# Side-chain replacements in a minibinder against Cardinium RuvC

The target was the crossover junction endodeoxyribonuclease RuvC from Cardinium.

Target sequence: MGGKIIIGLDPGSLIMGFGIIQESAIGSAIKLIDYGILELKKYKGHMLRMRHIYLHMVGLFQKHTPDAVAIESIFYGSNVQSMLKLGRAQGVAIAAALACDMPITEYAPRKVKQAVTGNGNASKEQVAAMVGHLLNLPIPSTFLDASDALAVALCHSQQRLSSTAKPKTWSQFITAHPNRKLSVC

Starting binder sequence: MYVERIGQEGNTGYALAMNAQGRLFAYYMKNDSPDVTVVEVDMDEVSTFEDAVRKALELLREAQQ

A model of the two together, with the target as the first chain:
């Protein structure tokens, strides 16, 4: 029986990030499946960009058949036009998930940062660094939007495990990570 | 994968995490810096969860100097 697949999304009207992780069926081990960005600048007009978000998200969900989708809430900004475009991009991604019968959960940015760094006020660079360490990957700073999406996926994974099986003792830590140290007979 | 906040001192936050390969690390970061300081905690040197947190804080405070 395989572990749960989680897709994290970092919504954007010009660049949308995605990150895909797989939980272990036993314990809390995490495997990176894929990550990337959808670049939308090349499509002329906001409506064409929304169409491409929808089509790309449907393709991503069909390819990976995730058990859960997690998406970051939009930020309040000083530019109303930008906020509206971002809200539409997020809404299209949510609609694509729902159309594919994917469970989807929204997370506030502070919650995502808290979950992966322990600091709700962490910078984008700090989040990227922690995502790299948590997944044992050297994620370059040029993938900040993708690392944010991975952070959303990791946040979802941590919240699920926190509510059902969060390790609180040394023996729970050892048991939750059985491949940490192999026993030798 | 597991991340747990283990302390906060002014502008500096401390966390303990186990990565995807099961290795235990301690981290600190400051709100005004992009950097994250990472120190591995040798699980063979600690016998309880409380010992791991205590060792992590010790290592991170030494790394701040």
């Amino acid at each position: 029986m395989g572990g749960k697949i989680i897709i994290g999304l970092d919504p954007g009207s010009l660049i949308m990030g995605f990150g895909i992780i797989q939980e272990s069926a036993i314990g809390s081990a995490i495997k990176l499946i894929d990550y990337g960005i959808l670049e939308l600048k090349k499509y002329k007009g906001h409506m064409l960009r929304m169409r491409h978000i929808y089509l790309h998200m449907v393709g991503l969900f069909q390819k990976h058949t995730p058990d859960a989708v997690a998406i970051e809430s939009i930020f309040y900004g000083s530019n109303v036009q930008s906020m509206l475009k971002l809200g539409r991009a997020q809404g299209v991604a949510i609609a694509a998930a729902l159309a594919c019968d994917m469970p989807i959960t929204e997370y506030a940015p502070r919650k995502v940062k808290q979950a992966v760094t322990g600091n709700g006020n962490a910078s984008k660079e700090q989040v990227a660094a922690m995502v790299g360490h948590l997944l044992n990957l050297p994620i370059p700073s040029t993938f900040l939007d993708a690392s944010d999406a991975l952070a959303v996926a990791l946040c979802h994974s941590q919240q699920r495990l926190s509510s059902t099986a969060k390790p609180k003792t040394w023996s729970q830590f050892i048991t939750a990570h059985p491949n940490r140290k192999l026993s030798v007979c | 994968m597991y991340v747990e906040r283990i302390g906060q001192e002014g502008n500096t936050g401390y966390a303990l995490a186990m990565n995807a390969q099961g290795r235990l690390f301690a981290y600190y970061m400051k709100n005004d810096s992009p950097d994250v300081t990472v120190v591995e905690v040798d699980m063979d040197e600690v016998s309880t969860f409380e010992d791991a947190v205590r060792k992590a804080l010790e290592l991170l405070r030494e790394a701040q100097q």

All structures and outcomes here were predicted rather than measured, and real binding may differ.

## 1. R5Q

R5Q left the ranking essentially unchanged. In the starting design, which served as the first template, Arg5 on the binder's first strand hydrogen-bonded to the backbone of target Gly118. The shorter, neutral glutamine only grazed that residue. Neither the bond nor the positive charge seemed to count for much, and the template kept its arginine.

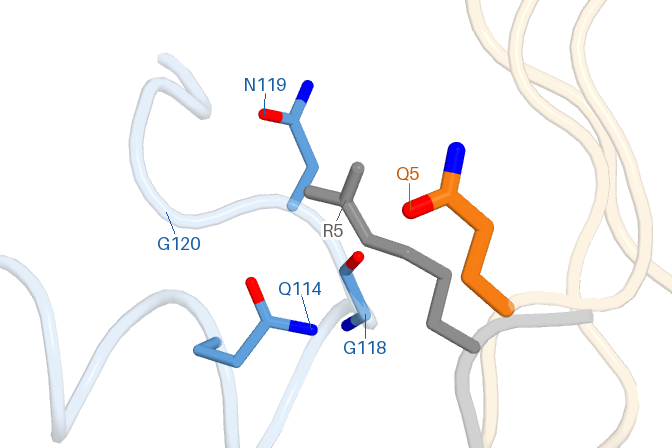
R5Q, with the old side chain in gray, the new one in orange, and target Gln114, Gly118, Asn119 and Gly120 in blue. Dashes in these pictures mark polar contacts in a single prediction; the text goes by what most predictions agree on, which may be fewer bonds.

## 2. N31D

The N31D candidate ranked level with the template. Asn31, in a binder loop, had made a hydrogen bond to target Asn119, whereas aspartate, similar in shape but lacking the amide donor, made only marginal contact. Elsewhere, binder Gln21 stopped packing against target Asn136. This loop hydrogen bond appeared dispensable, but the replacement brought no advantage and was not kept.

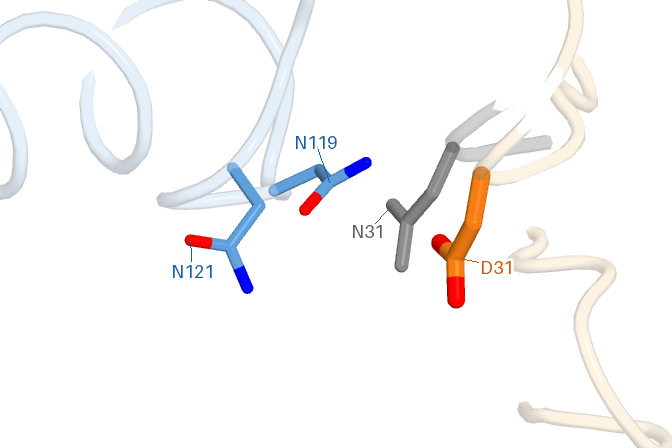
N31D beside target Asn119 and Asn121.

## 3. S33H

S33H was expected neither to help nor to hurt. This binder loop residue bonded to target Gln126 through its own backbone, so histidine could preserve the interaction, which probably explains the tolerance. Farther away, binder Leu16 gained contact with target Trp170, while binder Tyr2, Met18 and Met43 lost their respective contacts with target Pro167, His177 and Trp170. Ser33 stayed.

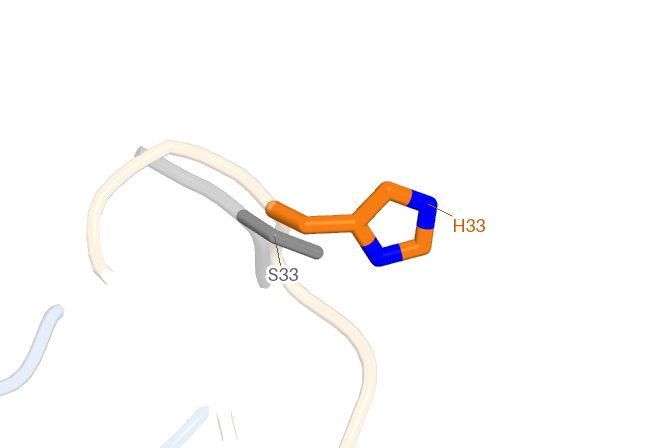
S33H, with no target residue near enough to be drawn.

## 4. M1R

M1R ranked lower than the template. The binder's N-terminal methionine had rested against target Ile30, Leu134 and Leu154, with a main-chain hydrogen bond to target Ser28. The arginine candidate could not be placed reliably, so its contacts were unknown. A flexible, nonpolar methionine suits such an aliphatic patch, and the likely difficulty was putting a charged group in its place. Met1 was retained.

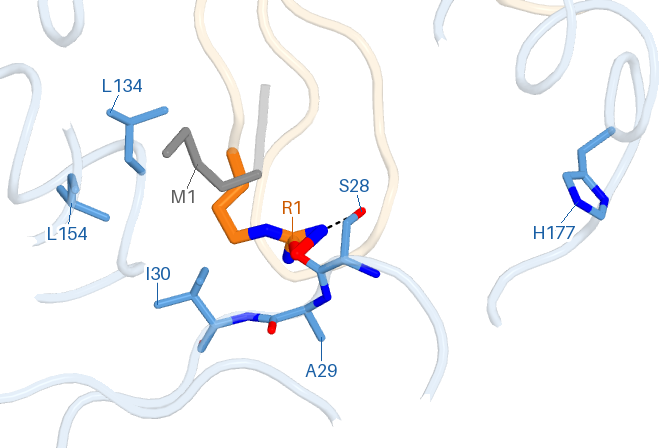
M1R among target residues including Ser28, Ile30, Leu134 and Leu154.

## 5. Y2F

With Y2F, the candidate ranked higher. Tyr2, on the binder's first strand, had lain against target Pro167 and Phe173. Phenylalanine kept the contact with Phe173 and met target His177 in place of the proline, and binder Met43 also reached Phe173. Removing the hydroxyl may have let the ring settle more comfortably against these aromatic side chains. This candidate became the template.

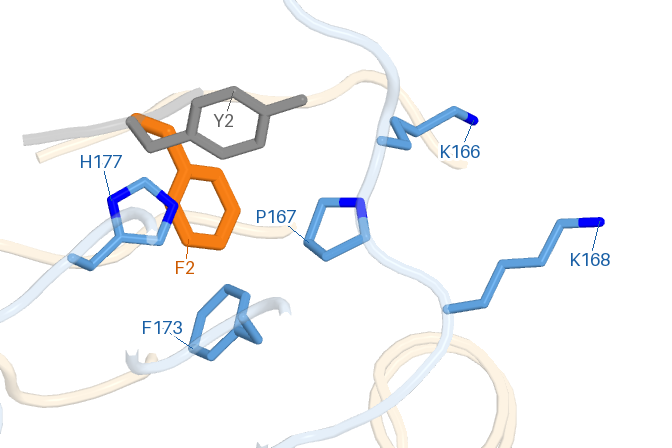
Y2F near target Pro167, Phe173 and His177.

## 6. V3H

V3H was expected to hurt badly. Val3, also on the binder's first strand, had nestled against target Val116, Thr117 and Leu134 while its backbone bonded to target Gln158. No dependable arrangement of the complex emerged with histidine. Valine is compact and favors strands, and a larger, polar ring probably fitted this mostly nonpolar site poorly. The template was unchanged.

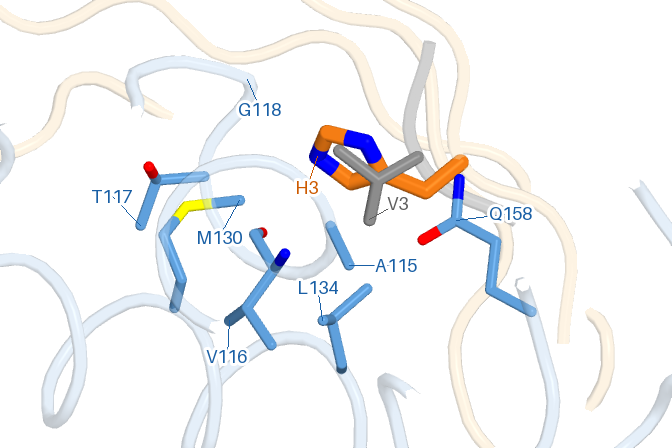
V3H with surrounding target residues, including Val116, Thr117, Leu134 and Gln158.

## 7. A15F/Q21D

The pair A15F/Q21D ranked above the template. On the binder's second strand, Ala15 had scarcely reached target Thr117, but phenylalanine extended far enough to lie on target Gly118. Glycine leaves the backbone exposed, offering a good surface for a flat ring. In the following binder loop, Asp21 preserved the hydrogen bond that glutamine had made to target Asn136, though not the packing.

Binder Met29 also exchanged contact with target Met130 for Asn119, and binder Val3 lost target Val116. The added ring was a plausible source of the gain, but neither replacement was tested alone. Both were carried forward alongside Y2F.

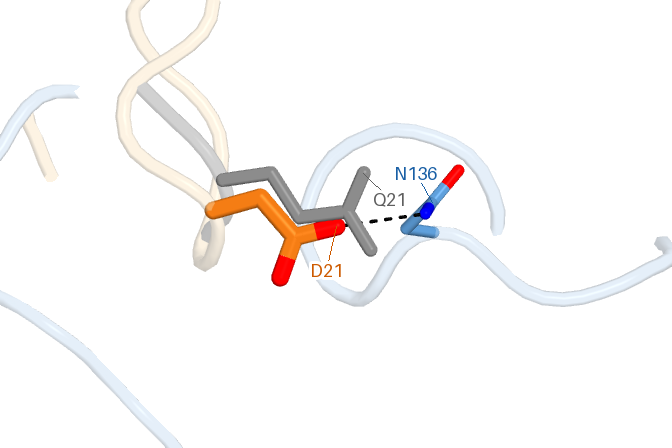
Q21D next to target Asn136.

## 8. F2Q/Y27H

Together, F2Q/Y27H were expected to hurt. Binder Phe2 had packed against target Phe173 and His177, while glutamine only skimmed His177 and nearby target residues such as Pro167 and Ala176. On the binder's third strand, His27 retained tyrosine's hydrogen bond to the backbone of target Thr117 and its contact with target Met130, but no longer packed against Thr117.

New contacts from binder Val3 to target Val116 and from binder Val36 to target Met130 evidently did not compensate. Each replacement gave up some aromatic packing, so either or both could have been responsible. Neither was adopted.

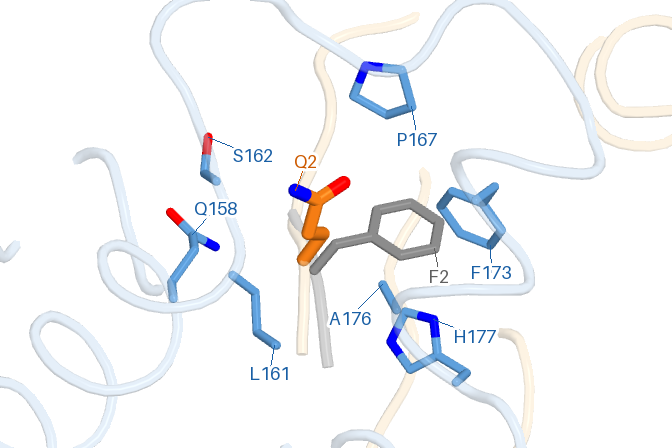
F2Q with target residues including Gln158, Pro167, Phe173 and His177.

## 9. A17L/F25V

A17L/F25V ranked far lower. Ala17, on the binder's second strand, had been in slight contact with target Leu134, and Phe25, on its third, had covered target Met130 and His133. The modelled placement of the candidate was too uncertain to interpret. Leucine may have crowded a space suited to alanine, or valine may have been too short to reach the target helix, but the paired change could not separate these possibilities. Both were set aside.

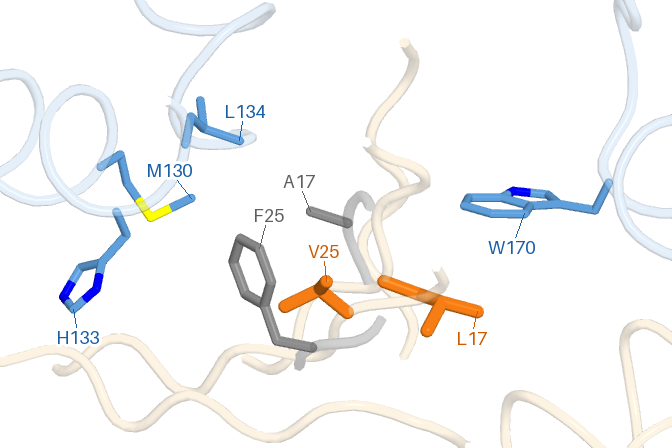
A17L/F25V with target Met130, His133, Leu134 and Trp170.

## 10. M18R

M18R put the candidate lower in the ranking. Both methionine and arginine at this position on the binder's second strand leaned on target His177, and binder Phe25 even gained contact with target Leu134. The contacts therefore did not explain the decline, although a charge beside the target's aromatic patch could have been costly. The template kept Met18.

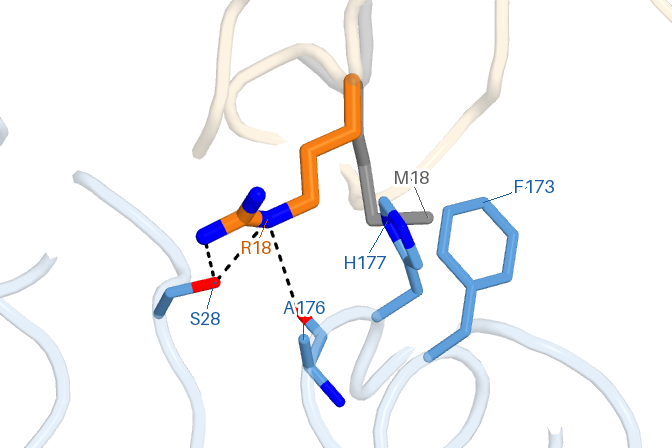
M18R near target Ser28, Phe173, Ala176 and His177.

## 11. D21S/M43Y

No appreciable change in rank followed D21S/M43Y. Serine at binder position 21 lost the hydrogen bond to target Asn136 and remained only loosely in touch with it. In another binder loop, tyrosine took over methionine's contact with target Trp170. Binder Phe25 gained target Leu134, while the backbone of binder Asp35 lost a bond to target Gln126. Both loop positions seemed tolerant, unless opposing effects had cancelled, and the template stood.

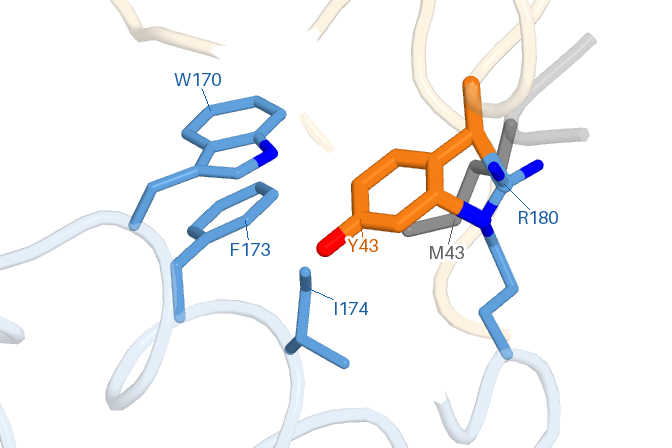
M43Y alongside target Trp170, Phe173, Ile174 and Arg180.

## 12. D21Q/T48N

D21Q/T48N was expected to make little difference. Restoring binder Gln21 recovered its packing against target Asn136 and kept the hydrogen bond. In the loop before the binder's helix, Thr48 had contacted target Trp170, whereas asparagine met target Phe173 and His177. Binder Met18 lost His177 and binder Phe49 lost Phe173, so contact with this patch was largely redistributed.

Since Asp21 had now been exchanged for both serine and glutamine without evident cost, it looked unlikely to be essential, though each test included another replacement. This pair was not carried forward.

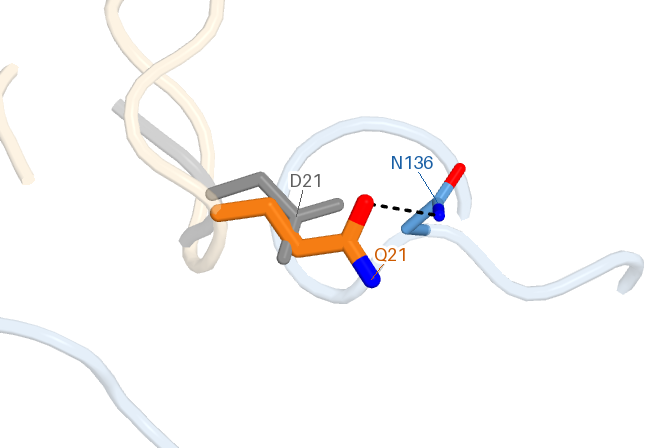
D21Q beside target Asn136.

## 13. M43L

The M43L candidate ranked about the same as the template. Leucine in this binder loop touched target Arg180 where methionine had touched target Trp170, and binder Val3 regained target Val116. With methionine, tyrosine and leucine all accommodated, position 43 apparently needed no precise shape among these larger side chains. Met43 remained.

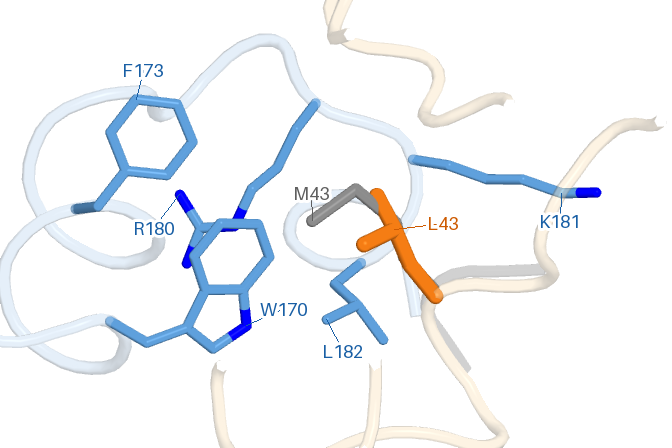
M43L with target residues including Trp170, Phe173 and Arg180.

## 14. V3H

Made on the template that now included Phe15 and Asp21, V3H again ranked far lower. This time the contacts could be read. Binder Val3 had packed against target Thr117 and Leu134; histidine instead lay against target Val116 and hydrogen-bonded to the backbone of target Ala115 and Val116. Those bonds presumably could not repay the loss of valine's packing and the cost of taking a polar ring out of water. Val3 was kept.

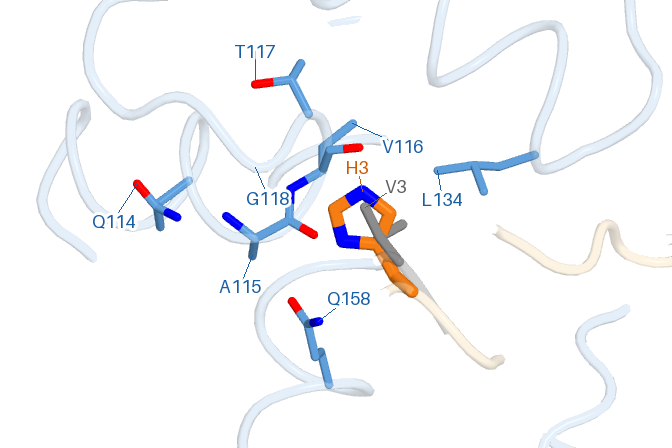
V3H among target residues including Ala115, Val116, Thr117 and Leu134.

## 15. F15D

F15D was expected to hurt severely. The ring of binder Phe15 had covered target Gly118, and with aspartate the complex had no trustworthy predicted geometry. Alanine had served here in earlier templates, so loss of the ring was probably only part of the explanation. A carboxylate is costly to bury against backbone carbonyls, and aspartate is also a poor strand former. Phe15 stayed in place.

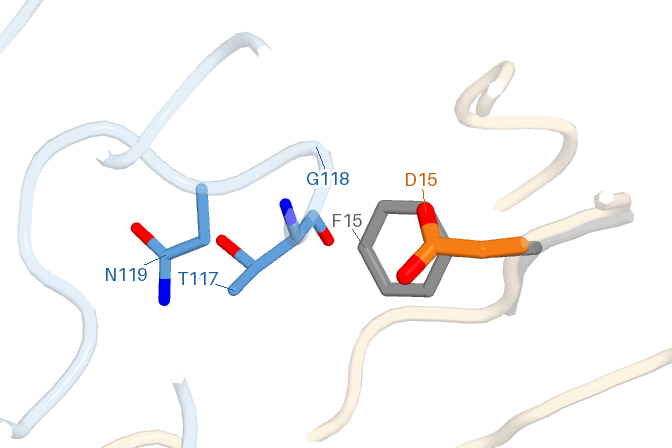
F15D facing target Thr117, Gly118 and Asn119.

## 16. F25L

F25L ranked far higher than the template. On the binder's third strand, phenylalanine had contacted target Met130 and His133, while leucine retained only His133. Binder Val36 picked up Met130 and binder Val3 regained target Val116, although the backbone bond from binder Asp35 to target Gln126 disappeared.

These modest shifts did not readily account for so large a gain. Leucine may have let the sheet seat better against the target helix while still reaching His133. The still smaller valine had been tried only with A17L, so that result set no firm lower limit on size. F25L was adopted.

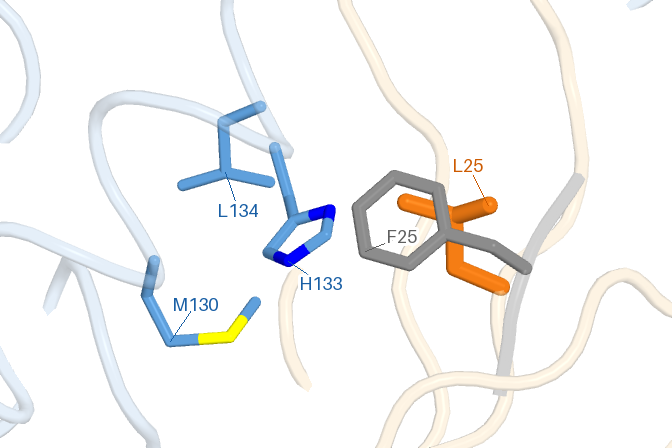
F25L against target Met130, His133 and Leu134.

## What the predictions favor for this target

The best design carried Y2F/A15F/Q21D/F25L. It ranked far higher than the starting binder, and its interface was predicted with confidence.

Final binder sequence: MFVERIGQEGNTGYFLAMNADGRLLAYYMKNDSPDVTVVEVDMDEVSTFEDAVRKALELLREAQQ

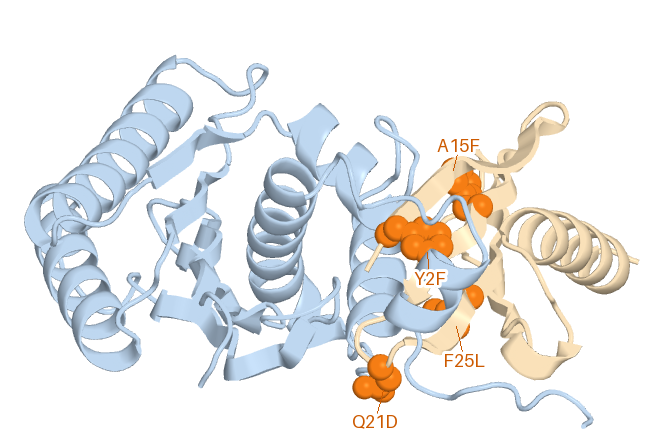
The whole final complex, with the target in pale blue, the binder in pale orange and the Y2F/A15F/Q21D/F25L side chains as orange spheres.

The predictions favored well-fitted nonpolar side chains on the binder's sheet and N-terminus. Met1 covered target Ile30, Leu134 and Leu154, and compact Val3 fitted against target Val116, Thr117 and Leu134. The binder's Phe15 ring lay over target Gly118 and Asn119, and leucine was much preferred to phenylalanine at position 25, opposite target His133. Phenylalanine was preferred to tyrosine at binder position 2, although it had no clear target contact in the final model.

Other parts of the final interface were never tested individually. Binder Tyr27 bonded to the backbone of target Thr117, binder Ala20 made a main-chain bond to target Leu134, and binder Glu4 formed a salt bridge with target Lys166. The binder's Val46, Phe49 and Ala52 gathered around target Phe173.

Binder positions 5, 21, 31, 33, 43 and 48 tolerated the alternatives tried, some only in pairs. The predictions disfavored arginine at 1 or 18, histidine at 3 and aspartate at 15, as well as the combinations F2Q/Y27H and A17L/F25V. Overall, they favored keeping the central packing positions nonpolar and suitably sized, even where a polar side chain offered extra hydrogen bonds.